The target was the DUF3489 domain-containing protein from Rhodobacterales.

Target sequence: MSKPKQTKTETVRAMLAQPQGASLEAICKATGWQPHSARAVLSGFRKAGYQIERSAPERGKTSGSIYRITAEPEAAE

Starting minibinder sequence: MSEREVREAVNIDEGAAERLVRRAGSREAARLYREWMRLFSQGLFSDATYDRMQSLLNEIIRIVGRRLAN

Predicted complex (target, then binder):
């Protein structure tokens, strides 16, 4: 056993689940991934049914956006 | 464009990768980009998938940077 169950992907989900959310930069730092891969991870969450809200830190800025999960996917039966 | 400049452009927007691969005209980079797009489209929650996608883009960036460096 090396780790209980914490993958990088699960780390990102936990970060996005926080009330303050997470910037792309924070995600990159926590995972060791580059911004292009962090964006792919966000897209993967959205495809899985998560609703992720993007907030710009200031108007007119696209870098440093804050991402936060606002709804989790329903368990489908 | 240097490798660093290519990397920066790709990190800003994944659409940049497609445009730069097209400009470079490299069959190898185009093949790698199609694999990246295939993985991107799957939406799998796997560290291995995202690690592979990052590796693919790093190689694409290297090839494109060499081709566009003049």
């Amino acid at each position: 056993m090396s780790k209980p169950k914490q993958t990088k992907t699960e780390t990102v989900r936990a970060m996005l689940a926080q009330p303050q959310g997470a910037s792309l930069e924070a995600i990159c730092k926590a995972t060791g991934w580059q911004p292009h891969s962090a964006r792919a991870v966000l897209s993967g969450f959205r495809k899985a049914g998560y609703q992720i809200e993007r907030s710009a830190p200031e108007r007119g800025k696209t870098s440093g956006s804050i991402y936060r999960i606002t709804a989790e996917p329903e368990a489908a039966e | 464009m240097s490798e660093r400049e290519v990397r920066e452009a790709v990190n800003i927007d994944e659409g940049a990768a497609e445009r730069l691969v097209r400009r470079a005209g490299s069959r190898e980079a185009a093949r790698l980009y199609r694999e990246w797009m295939r993985l991107f489209s799957q939406g799998l929650f796997s560290d291995a998938t995202y690690d592979r996608m990052q590796s693919l883009l790093n190689e694409i960036i290297r090839i494109v940077g060499r081709r566009l460096a003049n």

None of these binders was made or assayed, so every structure and every effect on binding is a prediction.

The first candidate carried I12E, in helix 1 of the binder, and computed binding stayed about level. I12 had only grazed target R39, and the glutamate made similarly faint contact with target R39 and T62. A negative charge near an arginine can be useful, but no salt bridge formed here. The starting design remained the parent sequence.

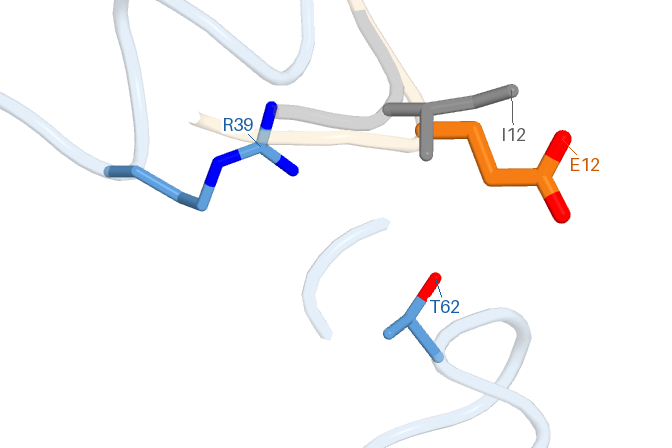
I12E is shown beside target R39 and T62, with the old side chain gray, the new one orange and target residues blue. Throughout, dashed lines are the polar contacts of just the one model drawn; a bond that most other predictions lack is treated as absent in the text.

With N11F, one position earlier, the modelled interface deteriorated sharply. N11 had rested against target P35 and made a backbone hydrogen bond with target R39, whereas the variant could not be placed reliably on the target. A large nonpolar ring was probably a poor match for this site.

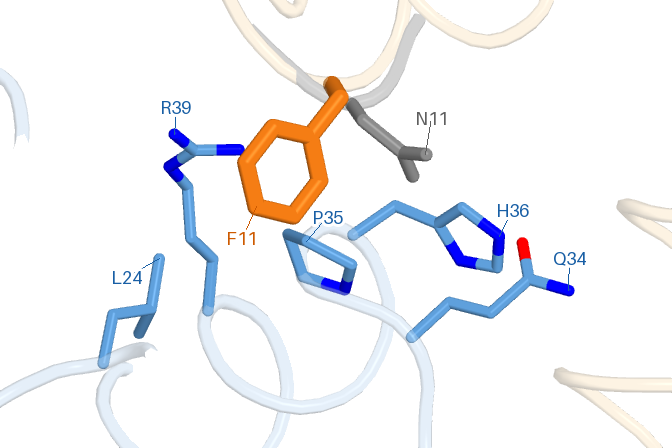
N11F is overlaid on the parent pose near target L24, Q34, P35, H36 and R39.

N11D performed about as well as the parent sequence in silico and was not adopted. Aspartate preserved both the contact with target P35 and the backbone bond with target R39. It has nearly the shape of asparagine, which suggested that a small polar residue suited the position, charged or not.

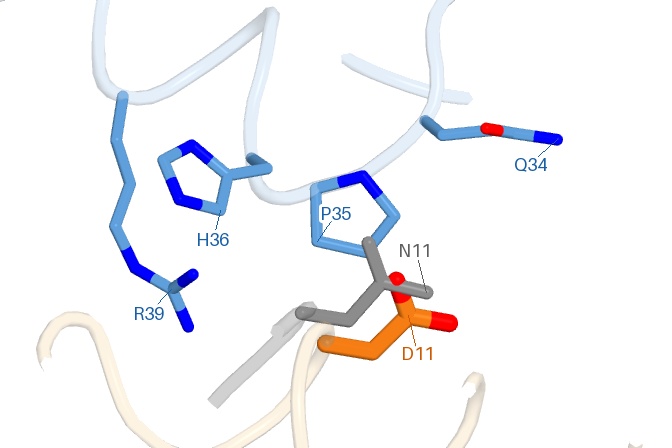
N11D is shown with target Q34, P35, H36 and R39.

The substitution D47H, in binder helix 4, sent computed binding far down. D47 had lain against target T7 and K8, hydrogen bonding to the backbone of K8 and T9 and to the T9 side chain. With histidine, no dependable binding arrangement emerged. A compact carboxylate readily accepts bonds from neighbouring backbone amides and a hydroxyl, a role the ring presumably could not fill.

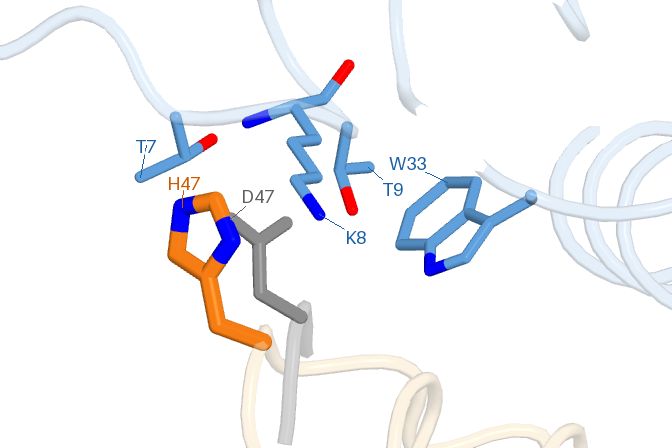
D47H is overlaid on the parent pose near target T7, K8, T9 and W33.

Further along helix 4, Q54L underperformed badly in silico. Q54 had fitted against target W33, Q34 and H36 while hydrogen bonding to the Q34 backbone and to target S37. The leucine variant's placement was uncertain. Leucine offers similar bulk but no side-chain donor or acceptor, so the glutamine amide was likely important.

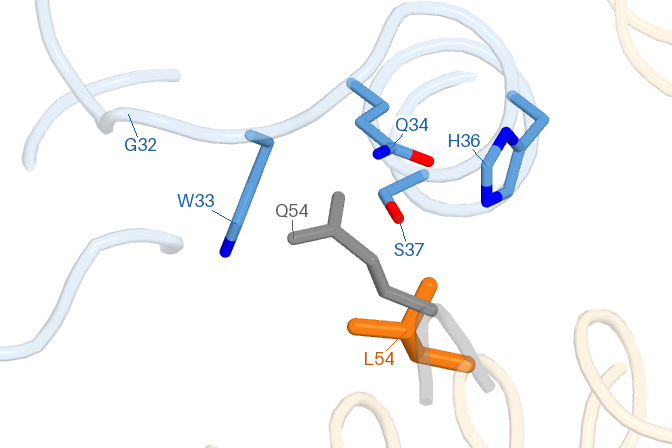
Q54L is shown with target G32, W33, Q34, H36 and S37.

When Y50L was combined with Q54L, computed binding again fell steeply. Binder Y50, also in helix 4, had covered target W33, A40 and V41, and the double variant found no convincing position on the target. Since Q54L alone had already done this, the candidate revealed little about Y50L.

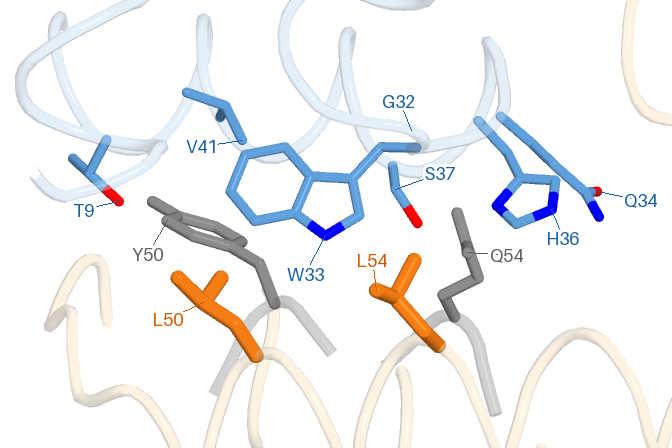
Q54L and Y50L are overlaid on the parent pose near target T9, W33, Q34, H36, S37 and V41.

L57M, in helix 4, improved the modelled interface greatly, and this candidate became the parent sequence. Both leucine and methionine leaned on target H36, so the contacts alone did not explain the gain. Possibly the flexible, unbranched methionine, with its polarizable sulfur, settled more closely against the histidine ring.

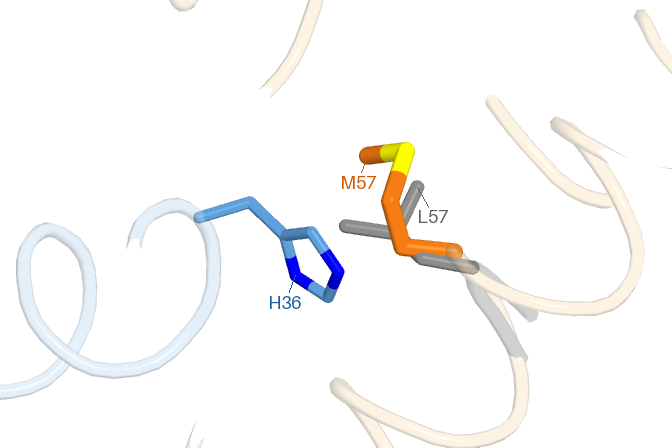
L57M is shown beside target H36.

Computed binding went down with V10S, in helix 1. In the new parent sequence, V10 touched target H36 and made a backbone hydrogen bond with target R39. Serine held no lasting contact, and a salt bridge between binder D51 and target K8 also disappeared. Valine's nonpolar bulk seemed to help seat this helix.

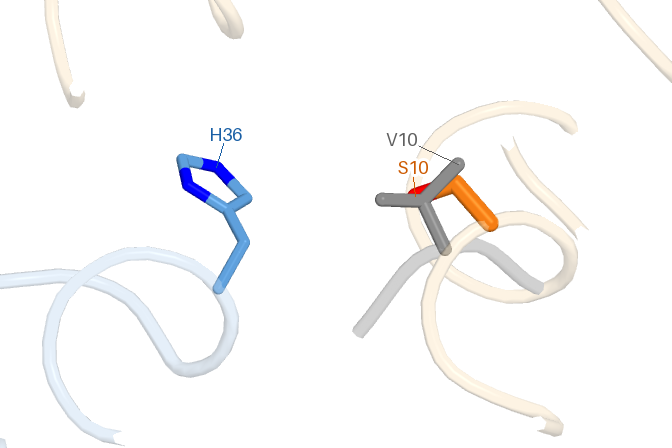
V10S is shown beside target H36.

The Y50F candidate underperformed the parent sequence in silico. Phenylalanine still met target W33, A40 and V41, but the backbone bond with target R39 moved from binder V10 to I12, and binder D47 lost contact with target W33. The missing hydroxyl had shown no hydrogen bond to the target, so its contribution may have been a subtle matter of fit.

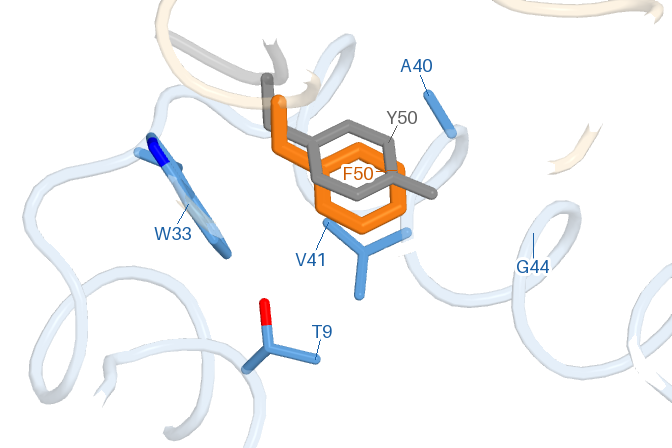
Y50F is shown with target T9, W33, A40, V41 and G44.

D51Y, in helix 4, caused a large drop in computed binding. D51 had formed a salt bridge with target K8 and a hydrogen bond with target W33, while tyrosine merely lay against W33. Aromatic contact apparently could not repay the loss of a carboxylate that served both the lysine's charge and the indole NH.

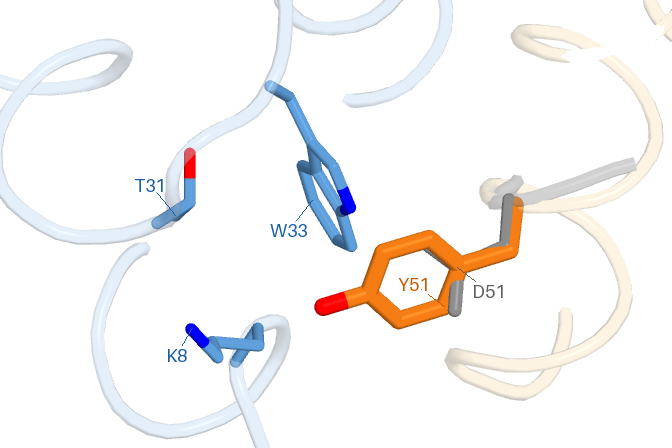
D51Y is shown with target K8, T31 and W33.

The pair I12A and F45G outperformed the parent sequence in silico, and both were carried forward alongside L57M. Before and after, binder position 12 only brushed target R39, and loop position 45 only brushed target T9. Elsewhere, binder N11 gained a hydrogen bond to target Q34 and binder Y50 reached target T9, although binder Q54 lost its packing against target S37. Trimming bulky, little-used side chains may have let the binder settle, but neither substitution could be credited alone.

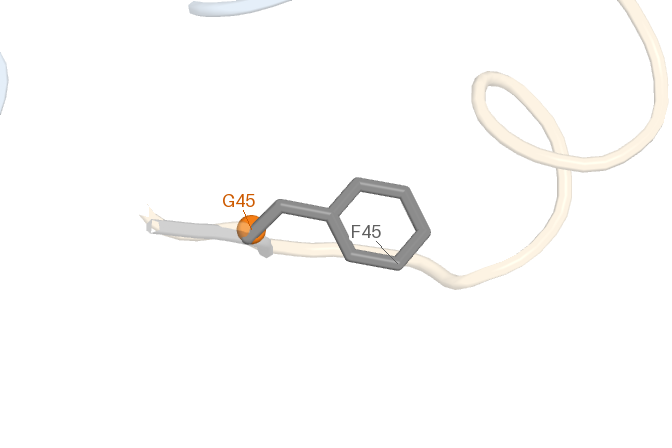
F45G is shown with no target residue near enough to be drawn.

With N11Y and G45L together, the modelled interface deteriorated. Y11 kept the hydrogen bonds with target Q34 and R39 and spread its packing from target P35 onto Q34 and H36, while L45 hardly reached target T9. Contact was lost between binder Y50 and target T9, and between binder M53 and target A40. Broader contact at one spot may have disturbed helix 4, though either substitution could have been responsible.

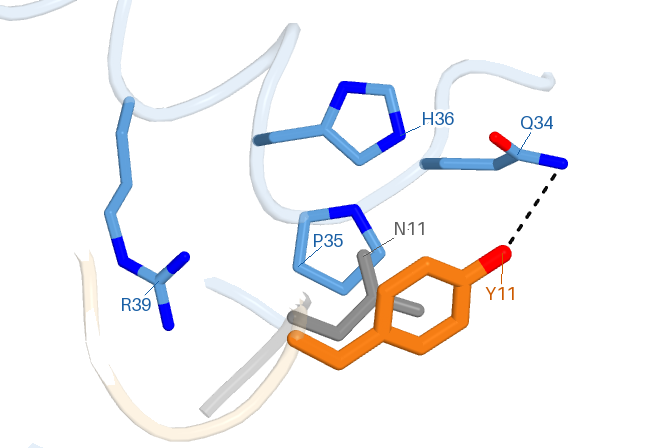
N11Y is shown with target Q34, P35, H36 and R39.

Y50L on its own drove computed binding down heavily. Leucine retained target W33 and V41 but gave up target T9 and A40, and binder M53 also left A40. Together with the milder cost of phenylalanine, this suggested that a broad aromatic ring was needed to span the patch, with tyrosine fitting best.

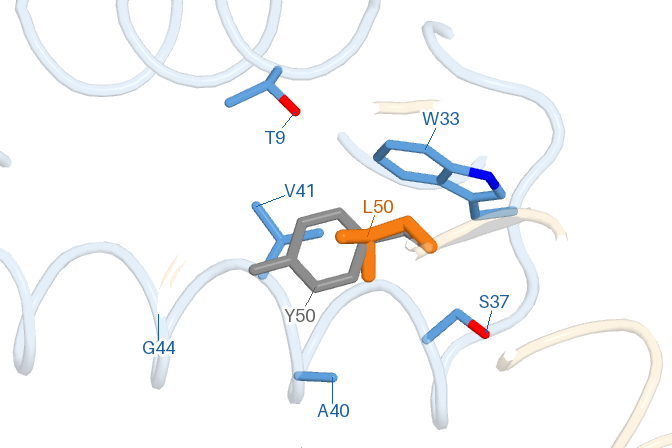
Y50L is shown with target T9, W33, S37, A40, V41 and G44.

Q54S lowered computed binding. In this parent sequence, Q54 hydrogen bonded to the backbone of target G32 and Q34 and nestled against target W33, Q34 and H36. Serine only skimmed target W33, H36 and S37. Although polar, it was probably too short to reach the backbone, so length seemed to matter as well as chemistry.

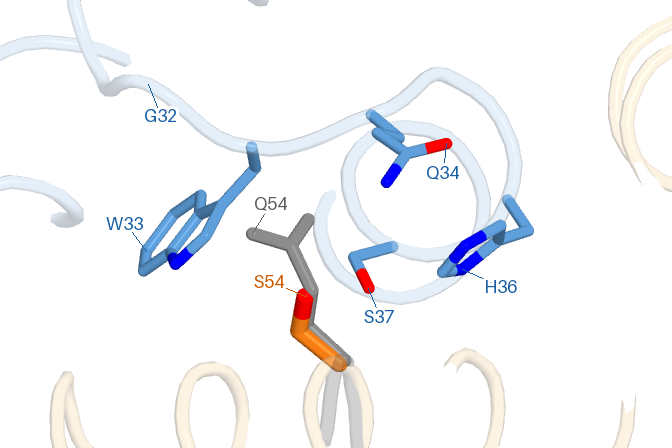
Q54S is shown with target G32, W33, Q34, H36 and S37.

A candidate combining N11E with the helix 4 substitution M53Q underperformed in silico. E11 stayed on target P35 but lost the hydrogen bond to target Q34. M53 had covered target A40, whereas Q53 made only glancing contact with target S37 and A40. The salt bridge from binder D51 to target K8 was also lost. A polar amide may be a poor partner for alanine's methyl group, but the substitutions' effects could not be separated.

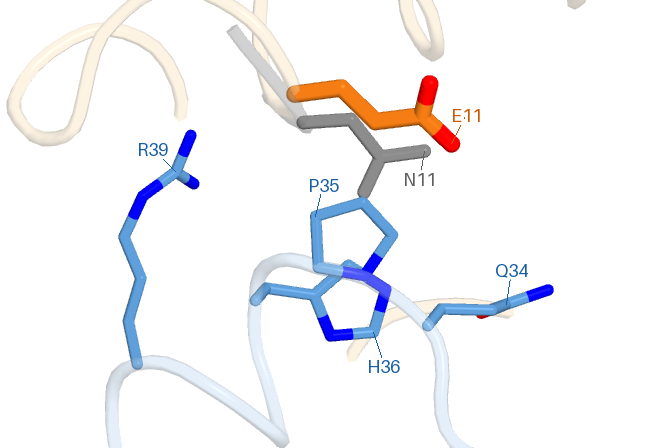
N11E is shown with target Q34, P35, H36 and R39.

After N11I, the modelled interface deteriorated severely. Isoleucine maintained the contact with target P35 and the backbone bond with target R39, but not the hydrogen bond to target Q34. That bond was perhaps only part of the cost, since a branched, nonpolar side chain might also sit awkwardly among these largely polar neighbours.

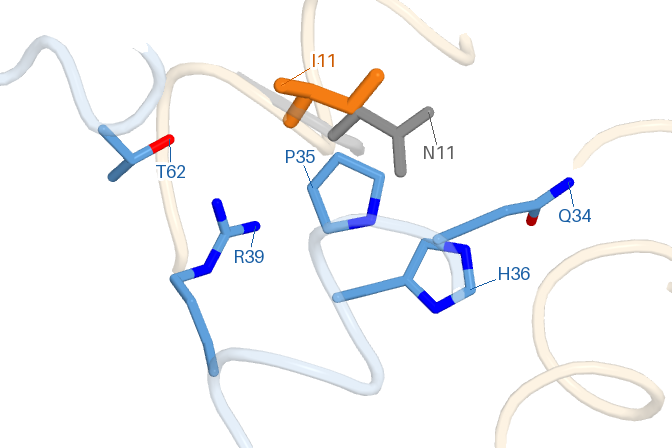
N11I is shown with target Q34, P35, H36, R39 and T62.

W36S, in binder helix 3, was paired with D47F, and computed binding plunged. Binder W36 had scarcely touched target H36, while D47 had been hydrogen bonded to target K8 and T9. The variant had no reliable bound position. Loss of the aspartate was the likelier cause, given D47H, although removing the tryptophan could also have unsettled the binder's fold.

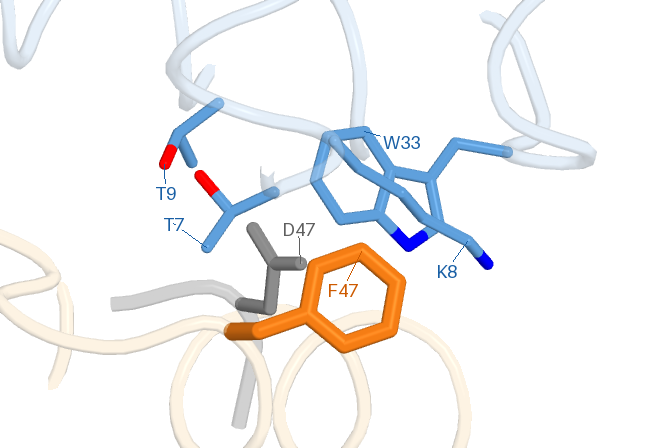
D47F is overlaid on the parent pose near target T7, K8, T9 and W33.

N11D with Q54L underperformed by a wide margin in silico. D11 lost the hydrogen bond to target Q34. L54 still touched target W33 and Q34 but no longer contacted H36 or bonded to the target backbone. In the starting design N11D had been neutral and Q54L very costly, which pointed to the leucine as the main cause.

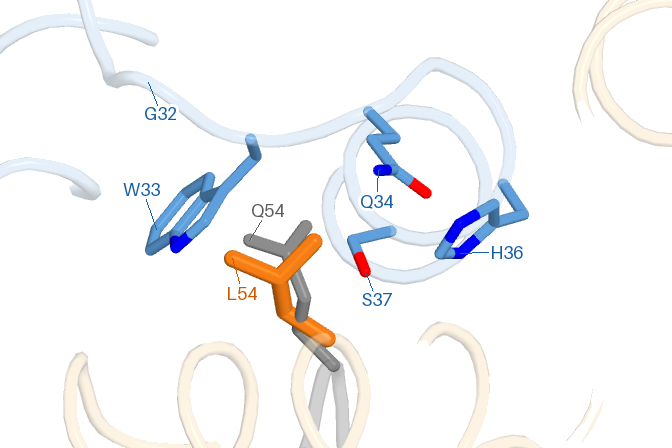
Q54L is shown with target G32, W33, Q34, H36 and S37.

N11M and the loop substitution E14D together took computed binding far down. M11 lay against target Q34 and P35 without the hydrogen bond to Q34. Binder D14 kept the glutamate's contact with target R39 and added a salt bridge to it, while the bridge from binder D51 to target K8 vanished. The new charge pair evidently did not offset the losses, though neither substitution was examined alone.

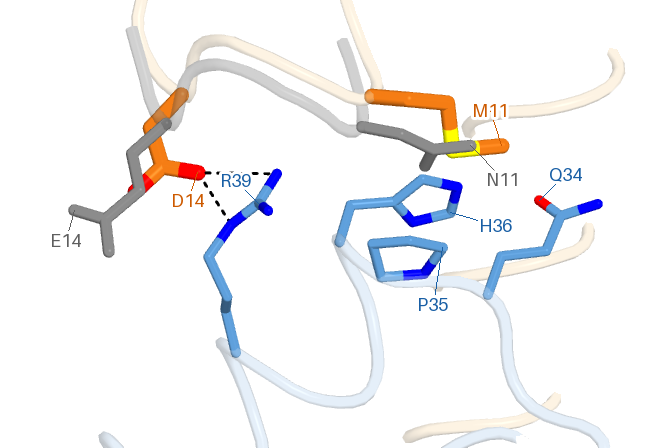
N11M and E14D are shown with target Q34, P35, H36 and R39.

The best design overall carried I12A, F45G and L57M, and it far outperformed the starting design in silico, with a confidently predicted interface.

Its sequence was: MSEREVREAVNADEGAAERLVRRAGSREAARLYREWMRLFSQGLGSDATYDRMQSLMNEIIRIVGRRLAN

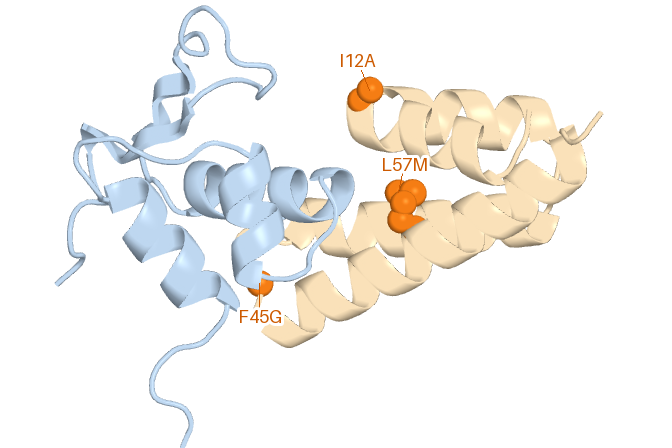
The whole complex is shown with the target pale blue, the binder pale orange and side chains that differ from the start as orange spheres.

The predictions favored a binder whose helix 4 carried most of the interface. Its polar positions called for an aspartate at 47 to bond with target K8 and T9, another at 51 to engage target K8 and W33, and a glutamine at 54 to reach the target backbone at G32 and Q34. Its packing positions did best with tyrosine at 50 over target T9, W33, A40 and V41, methionine at 57 against target H36 and, less certainly, methionine at 53 on target A40.

In helix 1, the predictions favored a nonpolar valine at 10 beside target H36 and a small polar residue, such as asparagine, at 11 beside target Q34 and P35. Small residues at binder positions 12 and 45 were favored as a pair. The modelled interface also included binder E14 on target R39, binder F40 on target A40 and S43, and binder L44 on target G44, F45 and A48, though their individual importance was not established. The changes to avoid were replacing the hydrogen-bonding residues at 11, 47, 51 and 54 with aromatic or nonpolar ones, and shrinking the side chains at 10, 50 and 54.